Client: My target is NADH-quinone oxidoreductase subunit E from Bacteroidota: MNDQEKRSELLNYLHEMQNSHPQQYLTEEVLNSAAQKYGLTKAEIYGVASYYSMFSLKPRGKYIIRICQSPVCQMMGSQSLTEFLENKLRLVAGETTSDGIFTLEHTECLGRCGKAPSMMVNKDVFTELTQEKLESLIEKLKTEAK

The starting design is a 63-residue minibinder: SNIDIVEILEKEIFKDLFGYYNVFLRIKYRSKFDRIRKGIMNIPIKEDKKGELYIKEILFKPQ

The predicted pose of the binder on its target:
């Protein structure tokens, strides 16, 4: 097995393990098992996991909010909405609220450039966002999580 | 952009799967809202056409 094939298999394995986990992240156990399986040091496996944006090293919440960071969304004000969410939830991107309800992440283009700014909550896409729409959505999701 | 590092817990230099030399750090850092968190930092080492080493990017993930 050459290095390219080994790398591809490692990425597939990590992706499968993350997606099968109830909290959608790579546990230390999974990382250690992958390192052993592919003959890598701990530092090397953490290097792989940190290089790819799709991997999370900590548990994620019930609602994973992914804010589009494409140039169009940034021009349409996604940074101000990101700051609003960070302050409202008392989080930075990459973190989960202590109650386990929300995770905030950045994401690449969602294919909704004509309706910017946009974001996802889990699989659902929301477009033409304003602070008011976003505040209403967050309160609705908090209520539904109870 | 700038991470407020409080402590370096681990440090290692290695060659990663992509052929880059990399500085691996496990850190404690001060997050927004004055929280102390753990994270992983990877610093790929690049080489220009003159053979001089430089850092183009710093990769970071909360843990």
């Amino acid at each position: 097995m050459n290095d390219q094939e080994k790398r591809s298999e490692l990425l597939n394995y990590l992706h499968e393990m993350q997606n099968s986990h109830p909290q959608q992240y790579l546990t230390e156990e999974v990382l250690n098992s992958a390192a052993q399986k592919y003959g890598l040091t701990k530092a090397e496996i953490y290097g792989v996991a940190s290089y790819y944006s799709m991997f999370s090293l900590k548990p994620r919440g019930k609602y994973i909010i992914r804010i589009c960071q494409s140039p169009v969304c940034q021009m349409m004000g996604s940074q101000s909405l990101t700051e609003f969410l960070e302050n409202k939830l008392r989080l930075v991107a990459g973190e989960t609220t202590s109650d386990g309800i929300f995770t905030l992440e950045h994401t690449e283009c969602l294919g909704r450039c004509g309706k910017a700014p946009s974001m996802m909550v889990n699989k659902d896409v929301f477009t033409e966002l304003t602070q008011e729409k976003l505040e209403s959505l967050i309160e609705k999701l908090k209520t539904e999580a109870k | 952009s700038n991470i407020d590092i409080v402590e370096i817990l681990e440090k290692e230099i290695f060659k990663d799967l992509f052929g880059y030399y990399n500085v691996f750090l496990r850190i404690k850092y001060r997050s927004k809202f004055d929280r102390i968190r753990k994270g992983i930092m990877n610093i790929p080492i690049k080489e220009d056409k003159k053979g001089e080493l430089y850092i183009k990017e710093i990769l970071f993930k909360p843990q």

How does it sit?

Consultant: The structures and binding effects I describe are all computed, not measured. The binder lays four strands and their loops against a largely helical surface. Its Phe14, Phe24, Ile40 and Leu59 cover the target's stretch from Ala43 to Tyr51, while its Lys61 reaches the following loop. On one flank, binder Leu17 and Phe18 meet target Leu40 and Arg7, respectively. On the other, binder residues from Ser31 to Arg37 meet the target region from Glu86 to Glu95.

Client: Taking that as the reference, what does F24L do?

Consultant: The variant is expected to bind about as well, so the reference stays. On the binder's second strand, leucine rests against target Ala43 and Tyr46 just as phenylalanine does, and binder Phe14 adds contact with target Gly47. The aromatic ring appears dispensable here.

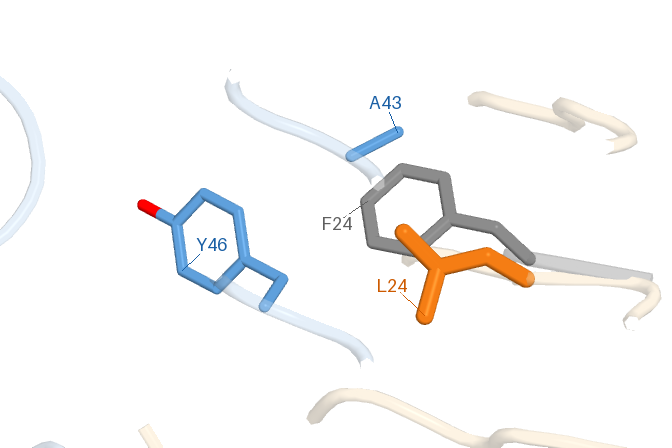
F24L beside target Ala43 and Tyr46, with the old side chain gray, the new one orange and target residues blue. Each close-up shows one of several predicted models, with close polar atoms joined by dashes; the description keeps to bonds found in a majority of the models.

Client: And F24L+F33I+K61F?

Consultant: That is expected to be a weaker binder, with no reliable placement on the target. In the reference, binder Phe33 lies against target Glu86, Arg90 and Leu91, and binder Lys61 hydrogen-bonds to the backbone of target Tyr52 and Phe55, which a phenylalanine side chain cannot do. F24L is tolerated alone, so suspicion falls on the other two mutations, without separating them.

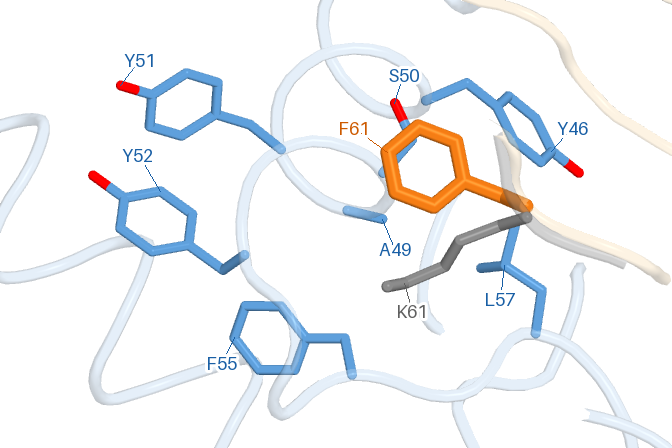
K61F, with the variant laid onto the earlier design's pose, near target Ser50, Tyr52, Phe55 and Leu57.

Client: What about N42D?

Consultant: A weaker binder is expected, and its pose is uncertain. Asn42, on the binder's third strand, only grazes target Gly47 and Ser50, so the contacts explain little. Aspartate may be unwelcome because it brings a charge and loses the amide's ability to donate hydrogen bonds.

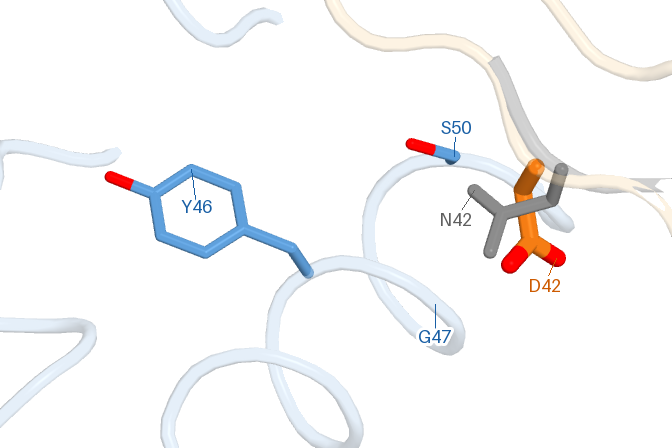
N42D near target Tyr46, Gly47 and Ser50.

Client: How does L17F fare?

Consultant: Predicted binding is essentially unchanged, and the mutation is not kept. In this binder loop, leucine touches target Leu40 and Val48; phenylalanine retains both and also reaches Arg7 and Leu10. Binder Lys61 gains a hydrogen bond to the backbone of target Ser53. There seems to be room for a ring, but extra contact brings no evident benefit.

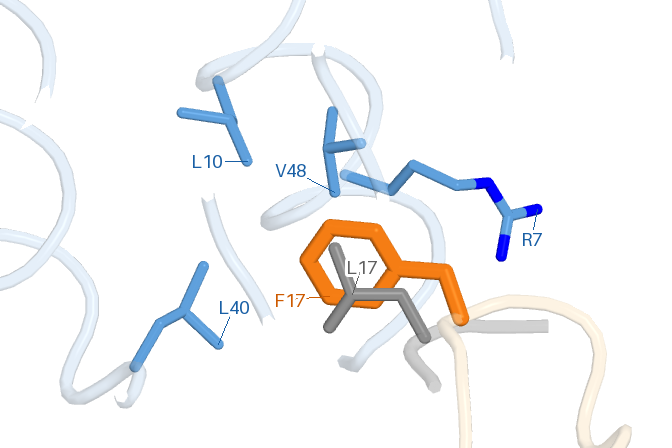
L17F among target Arg7, Leu10, Leu40 and Val48.

Client: What happens with K61H?

Consultant: The variant is expected to be a weaker binder, and no dependable pose emerges. From the binder's fourth strand, Lys61 runs along target Ala49, Ser50, Phe55 and Leu57 and bonds to the loop backbone. Histidine is shorter and usually neutral, so it probably cannot reach and satisfy the same carbonyl oxygens.

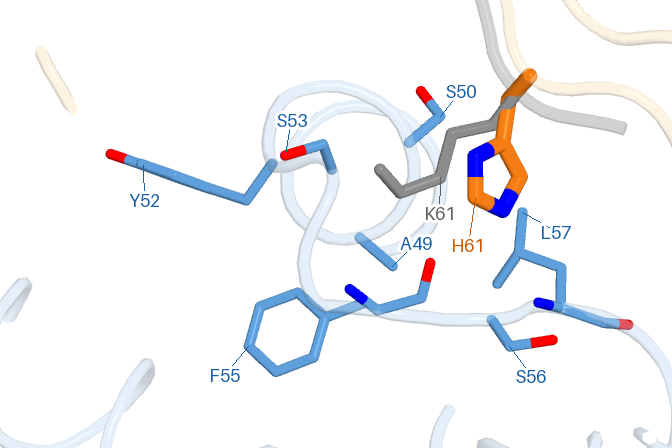
K61H by target Ala49, Ser50, Tyr52, Phe55 and Leu57.

Client: And K32F?

Consultant: This too is expected to be a weaker binder, without a well-defined position. Lys32, on the binder's second strand, forms a salt bridge with target Glu86, hydrogen-bonds to Asn87 and leans on Val92. Phenylalanine could offer nonpolar contact but neither polar interaction, which likely accounts for the loss.

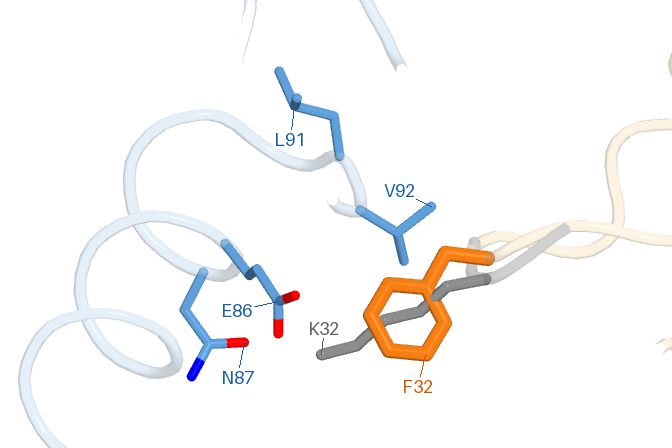
K32F beside target Glu86, Asn87, Leu91 and Val92.

Client: What does F24L+R26F+M41I give?

Consultant: It is expected to be a much stronger binder, and it becomes the reference. Arg26, on the binder's second strand, sits near the like-charged target Lys42; phenylalanine removes that clash of charges and lies against target Tyr46. Binder Leu24 touches target Ala43, Tyr46 and now Gly47, while binder position 41 makes no consistent contact as either residue.

Elsewhere, binder Arg35 gains a salt bridge with target Glu95, and binder Ile40 trades target Leu57 for Ser50. Binder Phe14 picks up target Gly47, and binder Leu17 leaves target Leu40. R26F offers the most obvious explanation, but no variant isolates it, so the credit belongs to the trio.

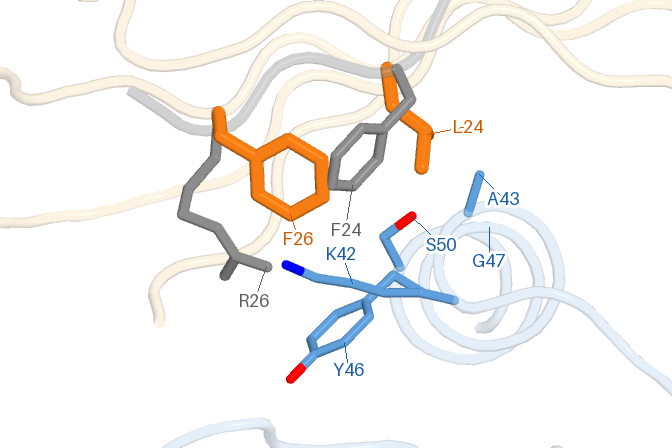
F24L and R26F near target Lys42, Ala43, Tyr46, Gly47 and Ser50.

Client: From that reference, what about K61R?

Consultant: A much weaker binder is expected. Arginine hydrogen-bonds to the backbone of target Ser50, Tyr51 and Tyr52, but gives up lysine's bond to Phe55 and its contact with Leu57. Binder Arg35 also loses its salt bridge to target Glu95, although binder Tyr29 and Arg37 make new contacts there. Positive charge alone seems insufficient: the broad guanidinium group may fit this loop less well than lysine's compact tip.

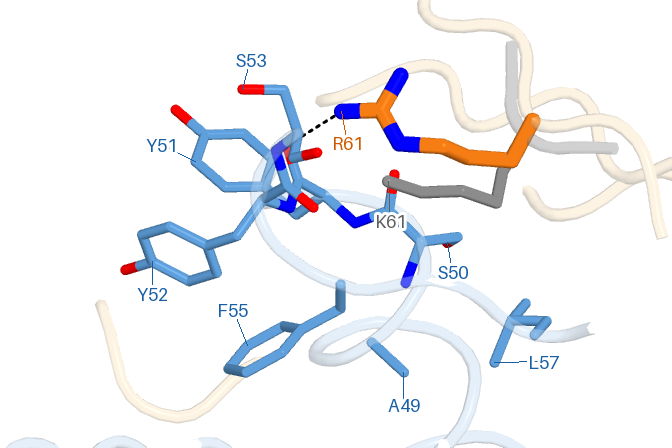
K61R by target Ser50, Tyr51, Tyr52, Ser53, Phe55 and Leu57.

Client: And E12V+F14W+K61E?

Consultant: That combination is expected to be a far weaker binder, with no trustworthy pose. On the reference's first strand, Glu12 touches target Ala43, and Phe14 covers Ala43, Glu44 and Gly47. Tryptophan might crowd that surface, and glutamate at binder position 61 would point a negative charge toward backbone oxygens. Any of the mutations could contribute.

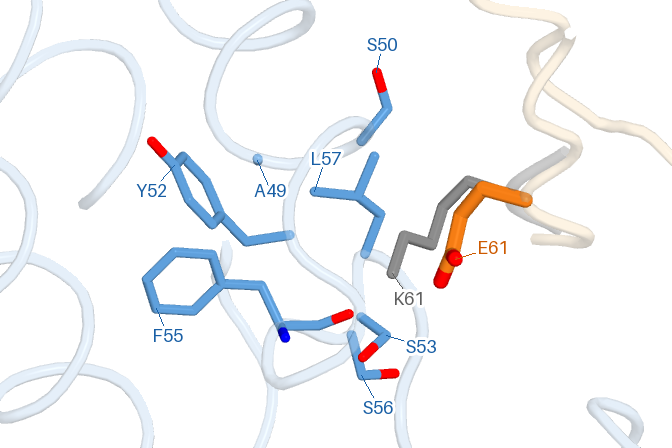
K61E near target Ser50, Tyr52, Phe55 and Leu57.

Client: What comes of F18L?

Consultant: The variant is expected to be a stronger binder and takes over as the reference. By this stage, the binder's loop residue Phe18 rests only on target Arg7. Leucine keeps that contact, and neighbouring Leu17 gains one with target Asp3. The smaller side chain may let the loop settle against the target's first helix, though the contacts change only modestly.

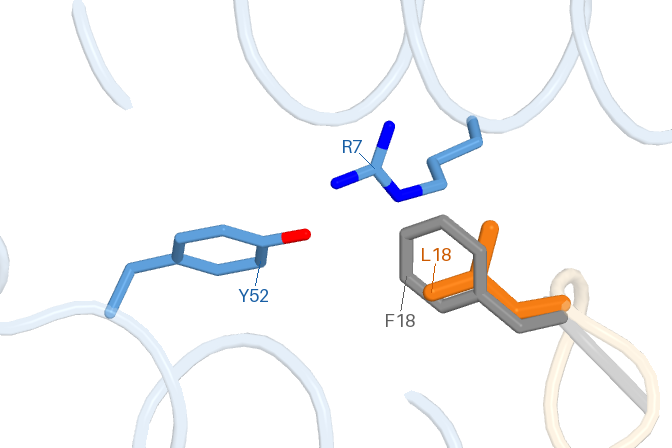
F18L near target Arg7 and Tyr52.

Client: How about L18K+R35E+N42L?

Consultant: It is expected to be a much weaker binder. Binder Lys18 puts a positive charge beside target Arg7. Binder Glu35 loses arginine's salt bridge to target Glu95 and its hydrogen bond to the Arg90 backbone. In the current reference, binder Asn42 hydrogen-bonds to target Ser50 and the Gly47 backbone; leucine merely rests against them and Tyr51. Other contacts shift too, including loss of the bond from binder Ser31 to target Glu95. Each mutation has a plausible cost, and their shares are unknown.

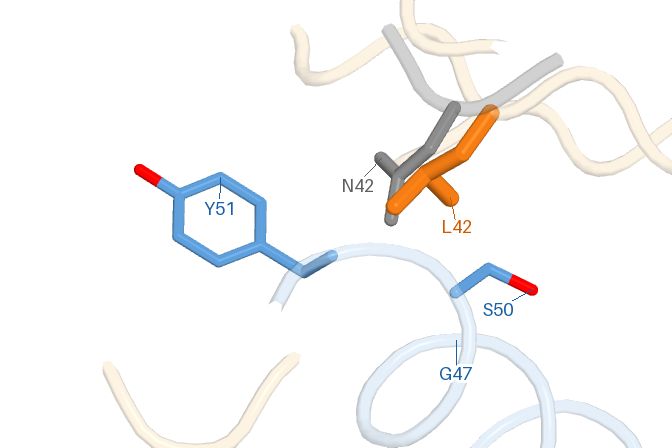
N42L beside target Gly47, Ser50 and Tyr51.

Client: What does K61M do?

Consultant: Here a far weaker binder is expected. Methionine lies along target Ala49, Ser50, Phe55 and Leu57, but the hydrogen bonds to the Tyr52 and Phe55 backbone disappear, and binder Ile40 leaves target Ser50. Methionine roughly mimics lysine's chain without its amino group. Together with the histidine and arginine variants, this suggests the site needs both a slender chain and a compact, charged donor.

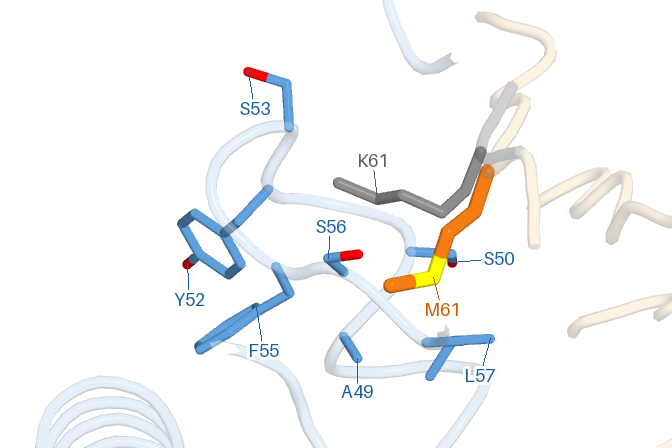
K61M by target Ala49, Ser50, Tyr52, Phe55 and Leu57.

Client: And L18E?

Consultant: The variant is expected to be a weaker binder. Glutamate might seem a natural partner for target Arg7, yet it hardly reaches that residue and forms no salt bridge, whereas leucine sits against it. I infer that this binder position does better with a nonpolar side chain, perhaps lying along arginine's hydrocarbon stem.

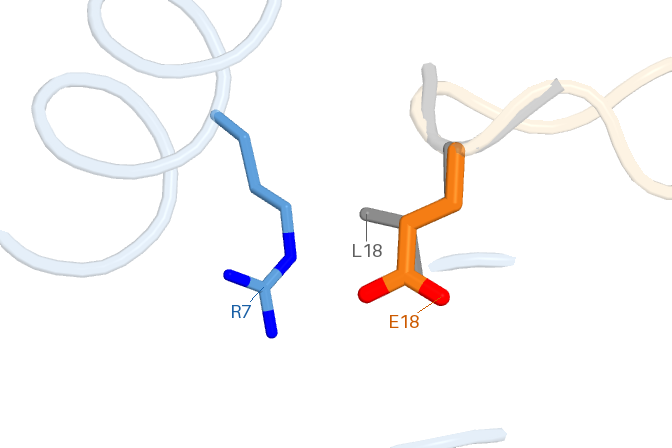
L18E next to target Arg7.

Client: What is the prediction for L59K?

Consultant: It is expected to be a much weaker binder. Both residues touch target Tyr51 from the binder's fourth strand, and the only contact lost is between binder Leu17 and target Asp3. That hardly explains so large a drop. One possibility is the cost of partly burying a charge where leucine covers the ring.

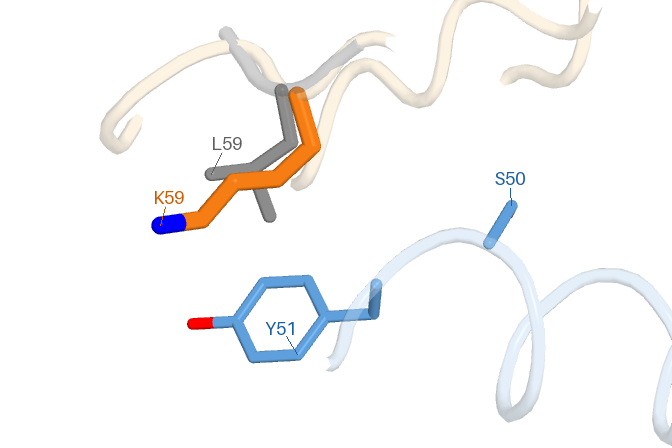
L59K near target Ser50 and Tyr51.

Client: What about K11Y+L24H+Q63L?

Consultant: A far weaker binder is expected, and its placement is unresolved. In the reference, binder Lys11 has no lasting target contact, and the terminal Gln63 only brushes target Tyr46, Leu57 and Lys58. Binder Leu24 sits against target Tyr46 and Gly47, where polar histidine may suit less well than leucine or phenylalanine. That makes L24H a suspect, but it is not tested alone.

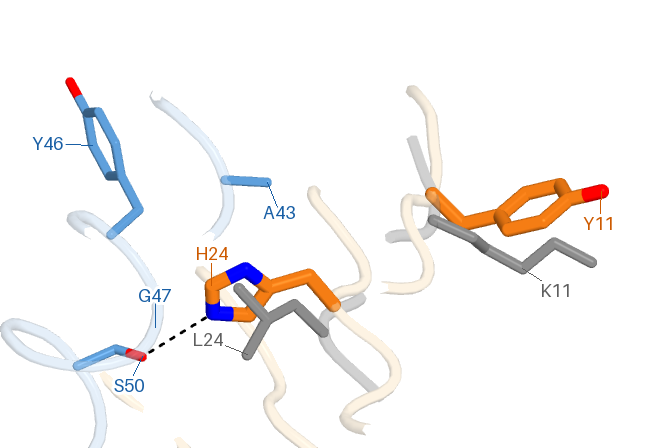
L24H and K11Y with target Ala43, Tyr46, Gly47 and Ser50.

Client: And P44V?

Consultant: This variant is expected to be a stronger binder, and it becomes the reference. Valine touches target Tyr51 from the binder's third strand, as proline does. Binder Glu57 now also rests on that tyrosine, while binder Phe14 loses target Gly47. Valine favors strands and restores the backbone NH that proline lacks, so a better-formed sheet may be the reason.

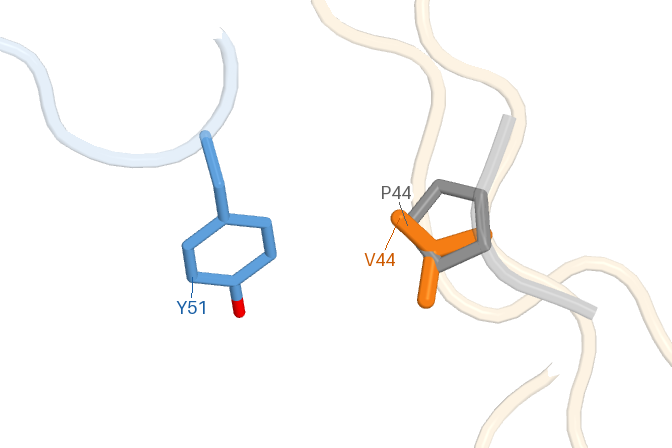
P44V beside target Tyr51.

Client: Which design is best overall?

Consultant: The one carrying F18L+F24L+R26F+M41I+P44V. It is expected to be a much stronger binder than the start, and its interface is predicted with confidence. Its sequence is: SNIDIVEILEKEIFKDLLGYYNVLLFIKYRSKFDRIRKGIINIVIKEDKKGELYIKEILFKPQ

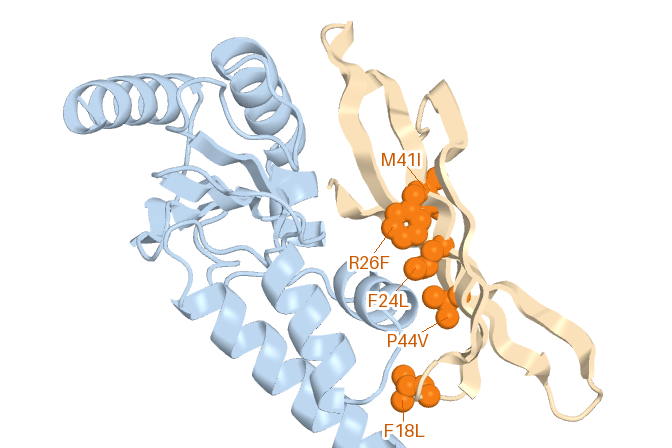
The final complex, with the target pale blue, the binder pale orange and side chains that differ from the start as orange spheres.

Client: So what does this target want from a binder?

Consultant: The predictions favor nonpolar cover over the target's central helix: binder Phe14 and Leu24 at Ala43, Phe26 and Ile40 at Tyr46, and Val44 and Leu59 at Tyr51. Against target Arg7, they prefer leucine at binder position 18 to phenylalanine or glutamate.

They also favor precise polar partners. Keep binder Lys61 for the backbone of target Tyr52 and Phe55, Lys32 for target Glu86 and Asn87, and Asn42 for target Gly47 and Ser50. Binder Ser31, Arg35 and Arg37 complement target Glu95, though none is tested alone.

Avoid replacing Lys61, even with arginine, or trading Lys32 for phenylalanine. Avoid aspartate at binder position 42, lysine at 59 and, more tentatively, positive charges facing target Lys42 or Arg7. Extra bulk, as at binder position 17, need not improve predicted binding.